The target is an anti-sigma factor antagonist from Saccharothrix.

Target sequence: MSEEPTSAPITVRADTIGDVPVLRIAGELDMQTTEVVRGELLVRLDVAGGPLVLDLTEVTFLSSSGLALLVEAAQHAERRGTAFVIAAAHRAVLRPIQATNLDEELPVYPRLDHALAALGGPTGARTSSPGD

Starting minibinder sequence: NAELEEDYRYLSEVFRRLGRTYRSLARAWARFRAERGRMSPEERRRTREYLEQNTRFFRIDVLLFIALLPAFIRAVRAWRAGLPIPPIR

Backbone model:
Amino acid sequence: MSEEPTSAPITVRADTIGDVPVLRIAGELDMQTTEVVRGELLVRLDVAGGPLVLDLTEVTFLSSSGLALLVEAAQHAERRGTAFVIAAAHRAVLRPIQATNLDEELPVYPRLDHALAALGGPTGARTSSPGD
Amino acid sequence: NAELEEDYRYLSEVFRRLGRTYRSLARAWARFRAERGRMSPEERRRTREYLEQNTRFFRIDVLLFIALLPAFIRAVRAWRAGLPIPPIR
Repeated sequence: MSEEPTSAPITVRADTIGDVPVLRIAGELDMQTTEVVRGELLVRLDVAGGPLVLDLTEVTFLSSSGLALLVEAAQHAERRGTAFVIAAAHRAVLRPIQATNLDEELPVYPRLDHALAALGGPTGARTSSPGD
Repeated sequence: NAELEEDYRYLSEVFRRLGRTYRSLARAWARFRAERGRMSPEERRRTREYLEQNTRFFRIDVLLFIALLPAFIRAVRAWRAGLPIPPIR
């Protein structure tokens, strides 16, 4: 089963900033593209042994399948004791997270530099916004 | 109002994508029902599971879209009344 989407293809790029691995995603996270990202993301959480930043700042759309991936990744990181944070800026990503009240469940930061700082900060827990 | 125009544009895009996804799923289910007798049991199972999973995600996308409409309507009403415009949540 494959239908060609009318949107641009998704891009997945691995990067490192300082000593922190960063997985950069560009395009649209939907039914057609989520499995590509899932493969890359979960493998990196399994083998990283250290922190990981998921950079969604160039993602322009997030469907429920993409949202489910973010939750799965956060739960996977928690089970492995891996520090995992998300950078996201586009309203098309932030609105589904907020509408489902997952902003308390997901370690989302508005900029990449904020996400990187959260990994190096004095607190290891993402509890700075308990949903208020 | 620029924020309301952005919200309308976003909701319009979500709606349009829902329409495309619905048609794609409907076609995929129709193909599956027409061809399942010619599939091996393993192919049939994998295809059915894939379609069922994508149908579940589509239902959630519809629910998320429906959840945003009341907040958008409330924002438009506040704007028309000259009140502070609440965020869509």

All structures and binding outcomes described here are computed predictions, not measurements.

## Trial 1: E6L

The first edit is E6L, in helix 1 of the binder. The starting design has no reliable placement on the target, so the contacts of E6 are unknown. Computed binding goes up sharply, and this design becomes the template, the best so far and the basis for further edits. L6 rests against target R91. An arginine's hydrocarbon stem can support a leucine, which may help the binder settle into place.

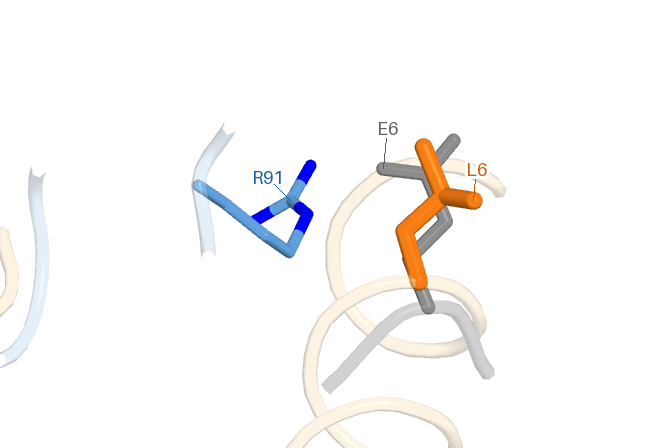
E6L beside target R91, with the old side chain in gray, the new one in orange and target residues in blue. In every panel, a dashed line is a polar contact in that particular model; the discussion ignores those that don't recur across predictions.

## Trial 2: D7E

Next door, binder D7 forms salt bridges with target R91 and R95, and D7E lengthens it by one carbon. The design scores above the template and replaces it. E7 keeps both bridges and also packs against R95, probably thanks to its longer reach. Elsewhere, binder L64 meets target P96, binder L68 gains a backbone hydrogen bond to target R95, and binder R89 pairs with target D103.

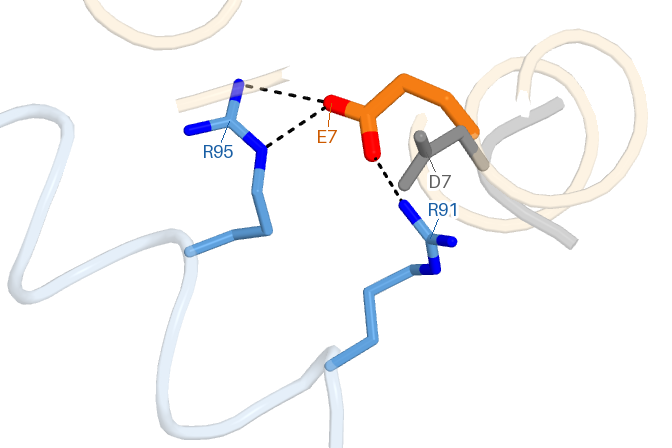
D7E with target R91 and R95.

## Trial 3: E7Q

E7Q puts a neutral amide of similar size in place of the acid that bridges target R91 and R95. Computed binding falls steeply, so E7 stays. Q7 has no lasting contact, and the binder shifts, losing the links from its E3 and Y10 to target R91 and A92 while gaining others at target E28, M31 and Q32. The negative charge appears to anchor helix 1 at the arginines.

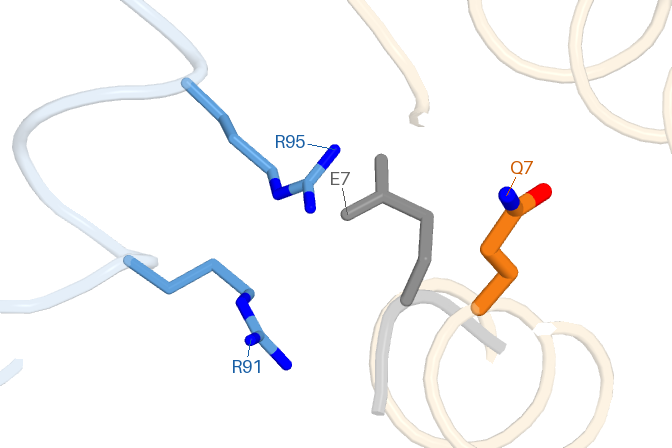
E7Q with target R91 and R95.

## Trial 4: E13D, E43R, Y50R and I60S

This trial combines E13D in helix 1 with E43R, Y50R and I60S in helix 2. Of the old residues, only I60 has a steady partner, target S64. Computed binding goes up, and all four edits enter the template.

S60 only grazes target S64, D13 brushes target F61, and R43 and R50 make no lasting contact. Binder L64 now reaches target S64, while binder F57 leaves it and binder R89 loses its bridge to target D103. A smaller residue at 60 may let helix 2 sit better, but no single edit can be credited.

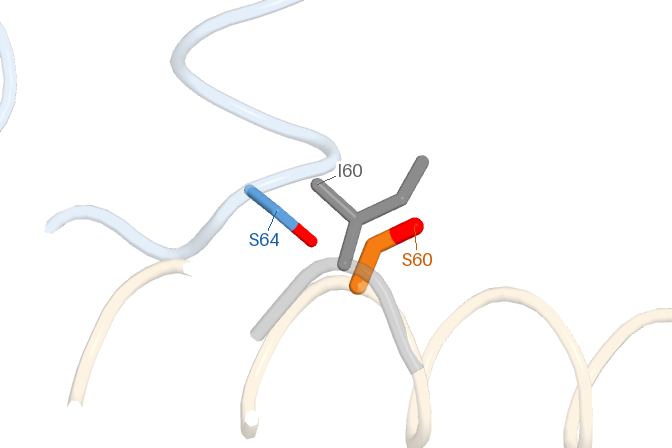
I60S with target S64.

## Trial 5: D61N

In helix 2, D61 hydrogen bonds to the backbone and side chain of target S64. D61N removes its charge while keeping its shape. The result is about level with the template, which retains D61. N61 makes the same bonds, and binder R89 picks up a contact with target Q98. Hydrogen bonding seems to matter more than charge here.

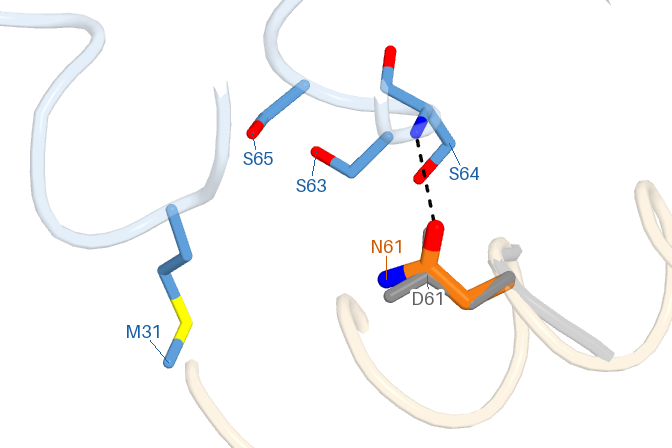
D61N with target M31, S63, S64 and S65.

## Trial 6: R17L and F58W

R17L replaces a helix 1 arginine that pairs with target E28 and lies against target F61. F58W enlarges a helix 2 residue that just reaches target M31. The pair scores below the template and is dropped.

L17 still meets F61 but cannot form the salt bridge, and W58 remains marginal at M31. Other packing rearranges, with binder F57 trading target M31 for S64 and A68. The missing bridge is a plausible cause, though the two edits are not tested separately.

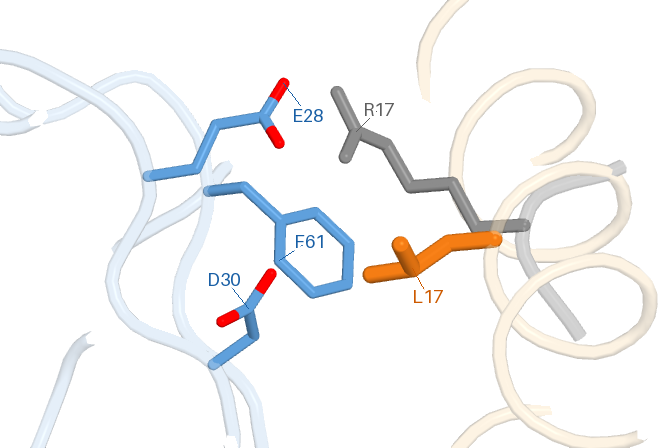
R17L with target E28, D30 and F61.

## Trial 7: L68I

L68, in helix 2, lies against target R95 and A99 and makes a backbone hydrogen bond to R95. L68I moves the side chain's branch closer to the backbone. Computed binding goes down, and leucine is kept. I68 touches the same residues, but the hydrogen bond disappears, as do the contacts of binder F57 with target M31 and binder L64 with target S64. The different shape may disturb how the helix sits.

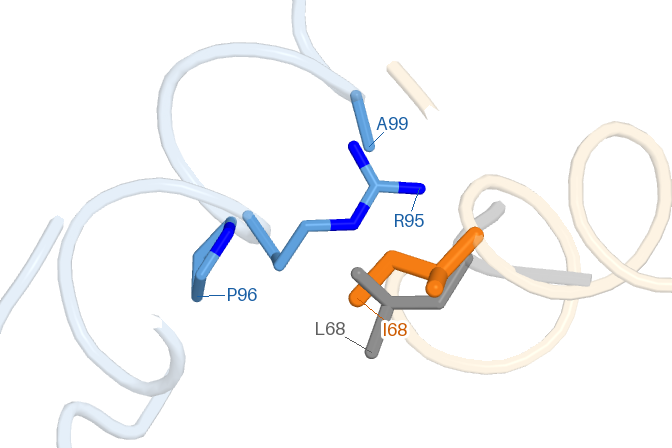
L68I with target R95, P96 and A99.

## Trial 8: D61E

D61E lengthens the helix 2 acid that hydrogen bonds to target S64. Computed binding is essentially unchanged, so the template keeps D61. E61 preserves the bonds and adds packing against target S63 and S64. As with asparagine, the preserved bonds may be what counts, since the extra contact brings no evident benefit.

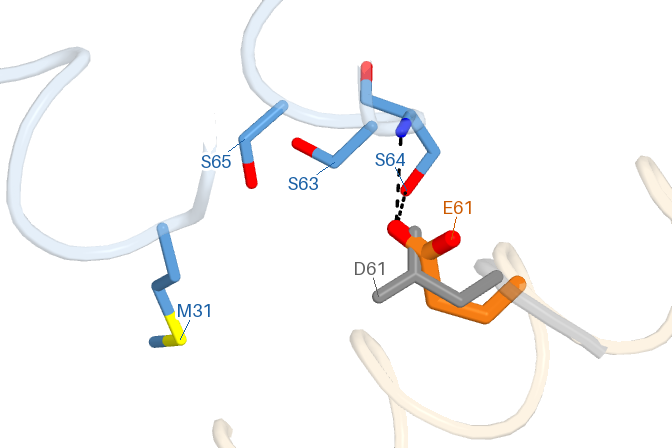
D61E with target M31, S63, S64 and S65.

## Trial 9: L6E, Y10M, L64A and P87R

In helix 1, L6E reverts a residue that now only skims target R91, and Y10M removes a ring lying against target R91, A92 and R95. L64A shortens a helix 2 residue touching target S64 and P96, while P87R changes a loop residue with no steady partner. The design scores far below the template, and none of the edits is kept.

E6 and A64 make no stable contact, M10 holds only R95, and R87 brings a positive charge near target R91. The binder also shifts. Lost packing and charge repulsion could both contribute.

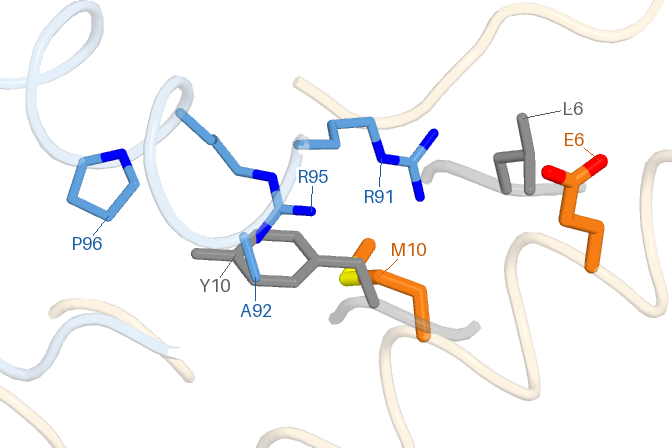
Y10M and L6E with target R91, A92, R95 and P96.

## Trial 10: N54M and F57W

N54M and F57W lie about a turn apart on helix 2, where N54 touches target M31 and F57 touches target M31 and S65. Computed binding rises, and both edits join the template. M54 stays against M31, while W57 spans target M31, S64, S65 and A68. The larger ring probably covers this surface better, and methionine offers M31 a nonpolar neighbor, but the gain belongs to the pair.

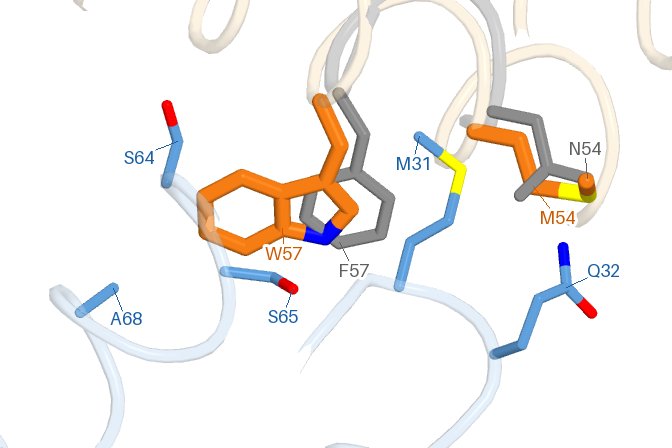
F57W and N54M with target M31, Q32, S64, S65 and A68.

## Trial 11: M54K

M54K gives a charged tip to the helix 2 residue resting on target M31. It scores about the same as the template, and M54 remains. K54 also packs against M31, presumably through its hydrocarbon stem. This tolerance hints that W57 matters more in the previous trial, although lysine and methionine might both improve on asparagine.

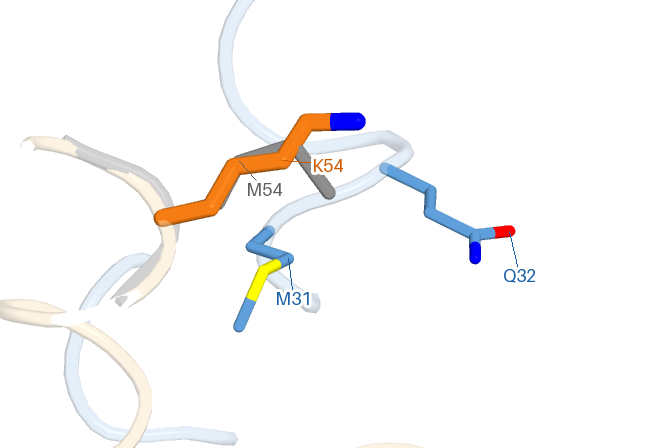
M54K with target M31 and Q32.

## Trial 12: E3F, D13E, W57Y and D61N

In helix 1, E3F replaces an acid paired with target R91, and D13E lengthens one that brushes target F61. In helix 2, W57Y shrinks the ring covering target M31, S64, S65 and A68, and D61N alters a hydrogen bond partner of S64. Computed binding drops a long way, leaving the template as it is.

F3 only grazes R91, E13 has no steady contact, and Y57 retains only M31. N61 keeps its side chain bonds to S64, though the bond from its own backbone is lost. Since D61N alone makes little difference on an earlier template, the lost salt bridge and reduced ring coverage are likelier causes.

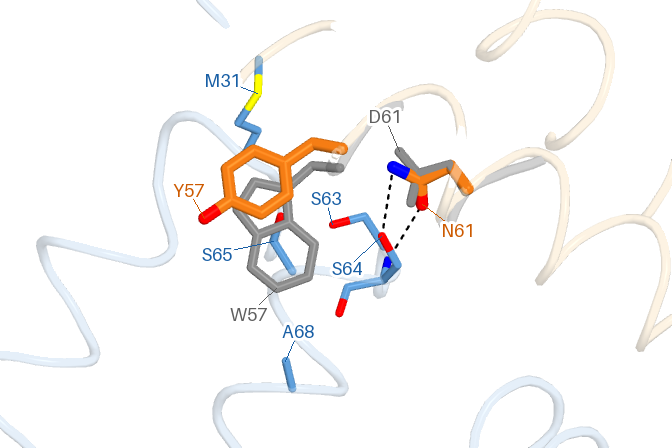
W57Y and D61N with target M31, S63, S64, S65 and A68.

## Trial 13: L68R

L68R puts a long, positive side chain where the helix 2 leucine meets target R95 and A99. This design lands far below the template and is set aside. R68 touches A99 but loses both the packing and the backbone hydrogen bond with R95. Binder I88 also stops packing against R95, bonding to it through the backbone instead. Repulsion between the arginines likely adds to the cost of losing leucine's fit.

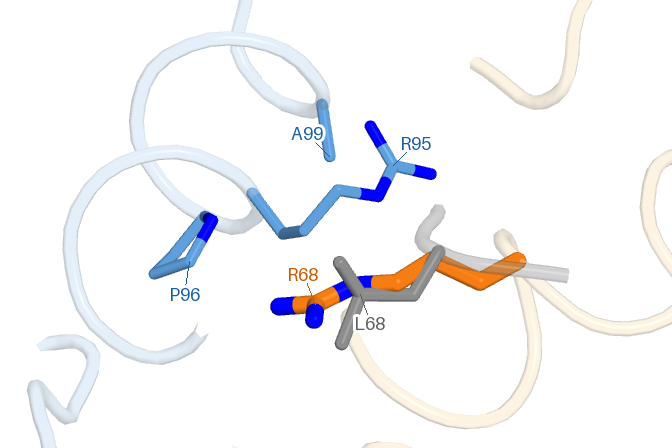
L68R with target R95, P96 and A99.

## Trial 14: E3D and R50Q

E3D shortens the helix 1 acid paired with target R91, and R50Q changes a helix 2 residue with no regular target contact. Computed binding holds steady, and neither edit is adopted. D3 still bridges to R91, while Q50 stays out of the interface. Either acid seems able to serve at position 3.

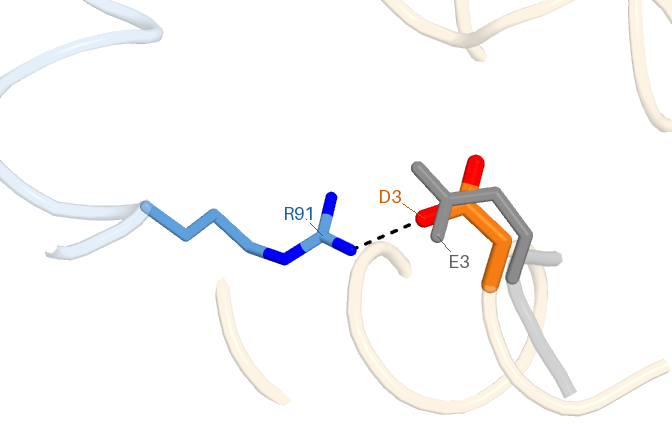
E3D with target R91.

## Trial 15: R17V, W57M, L64G and L68D

R17V changes the helix 1 partner of target E28 and F61. Along helix 2, W57M replaces the ring over target M31, S64, S65 and A68, L64G removes the side chain on target P96, and L68D replaces the leucine on target R95 and A99. Together they send computed binding far down, and the template stands.

V17 touches E28 and F61 without a salt bridge, M57 keeps only S64 and S65, and G64 loses contact. The binder shifts, and new salt bridges join its D68 to target R95 and its R20 to target E28 and D30. These apparently cannot make up for the losses, and glycine may also destabilize the helix.

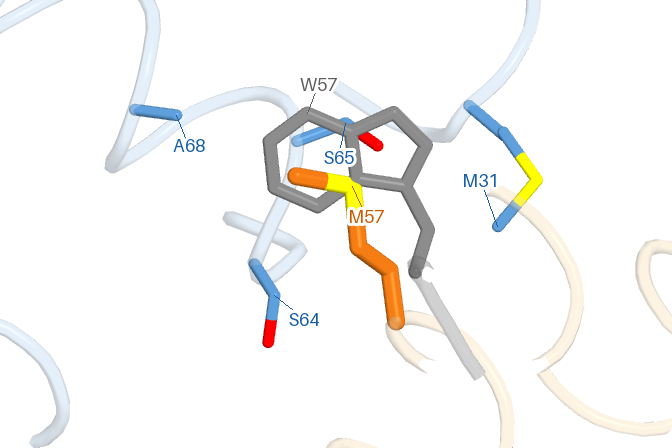
W57M with target M31, S64, S65 and A68.

## Trial 16: E3F and L68E

E3F removes the helix 1 acid that pairs with target R91, while L68E puts an acid in place of the helix 2 leucine on target R95 and A99. The design scores below the template and is not carried forward.

F3 only skims R91 and R95. E68 lies against target R95, P96 and A99, but forms no salt bridge and lacks the backbone hydrogen bond. Binder E7 also loses its packing on R95. Either edit could be responsible, as each gives up a polar interaction with a target arginine.

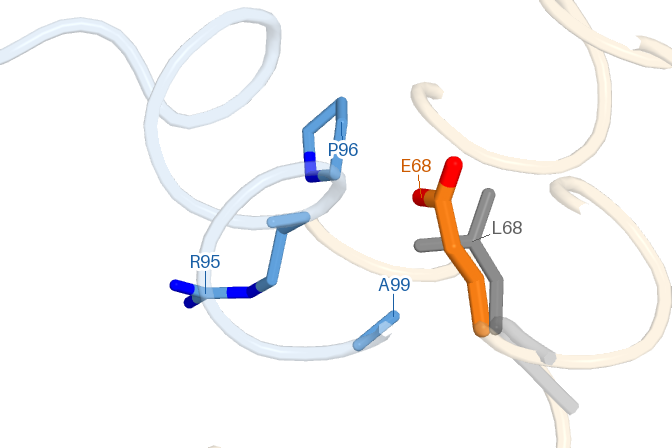
L68E with target R95, P96 and A99.

## The final design

The best design is the template from trial 10, which carries E6L, D7E, E13D, E43R, Y50R, N54M, F57W and I60S. Its computed binding is far above that of the starting design, and its interface is predicted with confidence.

Final sequence: NAELELEYRYLSDVFRRLGRTYRSLARAWARFRAERGRMSPERRRRTRERLEQMTRWFRSDVLLFIALLPAFIRAVRAWRAGLPIPPIR

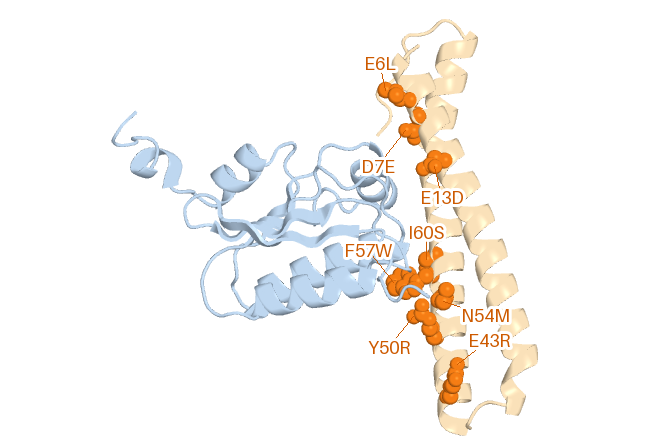
The final complex, with the target in pale blue, the binder in pale orange and the side chains that differ from the start as orange spheres.

## What the predictions favor

Around target R91 and R95, the predictions favor acids supported by packing. Binder position 7 does best with glutamate, and position 3 accepts either acid. Y10 lies against both arginines and target A92. Leucine is strongly favored over glutamate at position 6 in the starting design, although its light contact later on does not fully explain why. Farther along helix 1, R17 supplies both a charge for target E28 and a surface for target F61.

On helix 2, the favored arrangement has a broad tryptophan at 57 across target M31, S64, S65 and A68, with methionine or lysine at 54 beside M31. Position 61 hydrogen bonds to target S64 as aspartate, asparagine or glutamate, and binder S60 adds a backbone bond. Leucines at 64 and 68 cover target P96, R95 and A99. In the binder's tail, I88 rests on target R95, and R89 again pairs with target D103.

The clearest things to avoid are neutralizing E7 and replacing L68 with isoleucine or, especially, arginine. Combined edits also argue, less directly, against giving up the salt bridges at 3 and 17, shrinking the side chains at 10, 57 and 64, or placing a positive charge near target R91.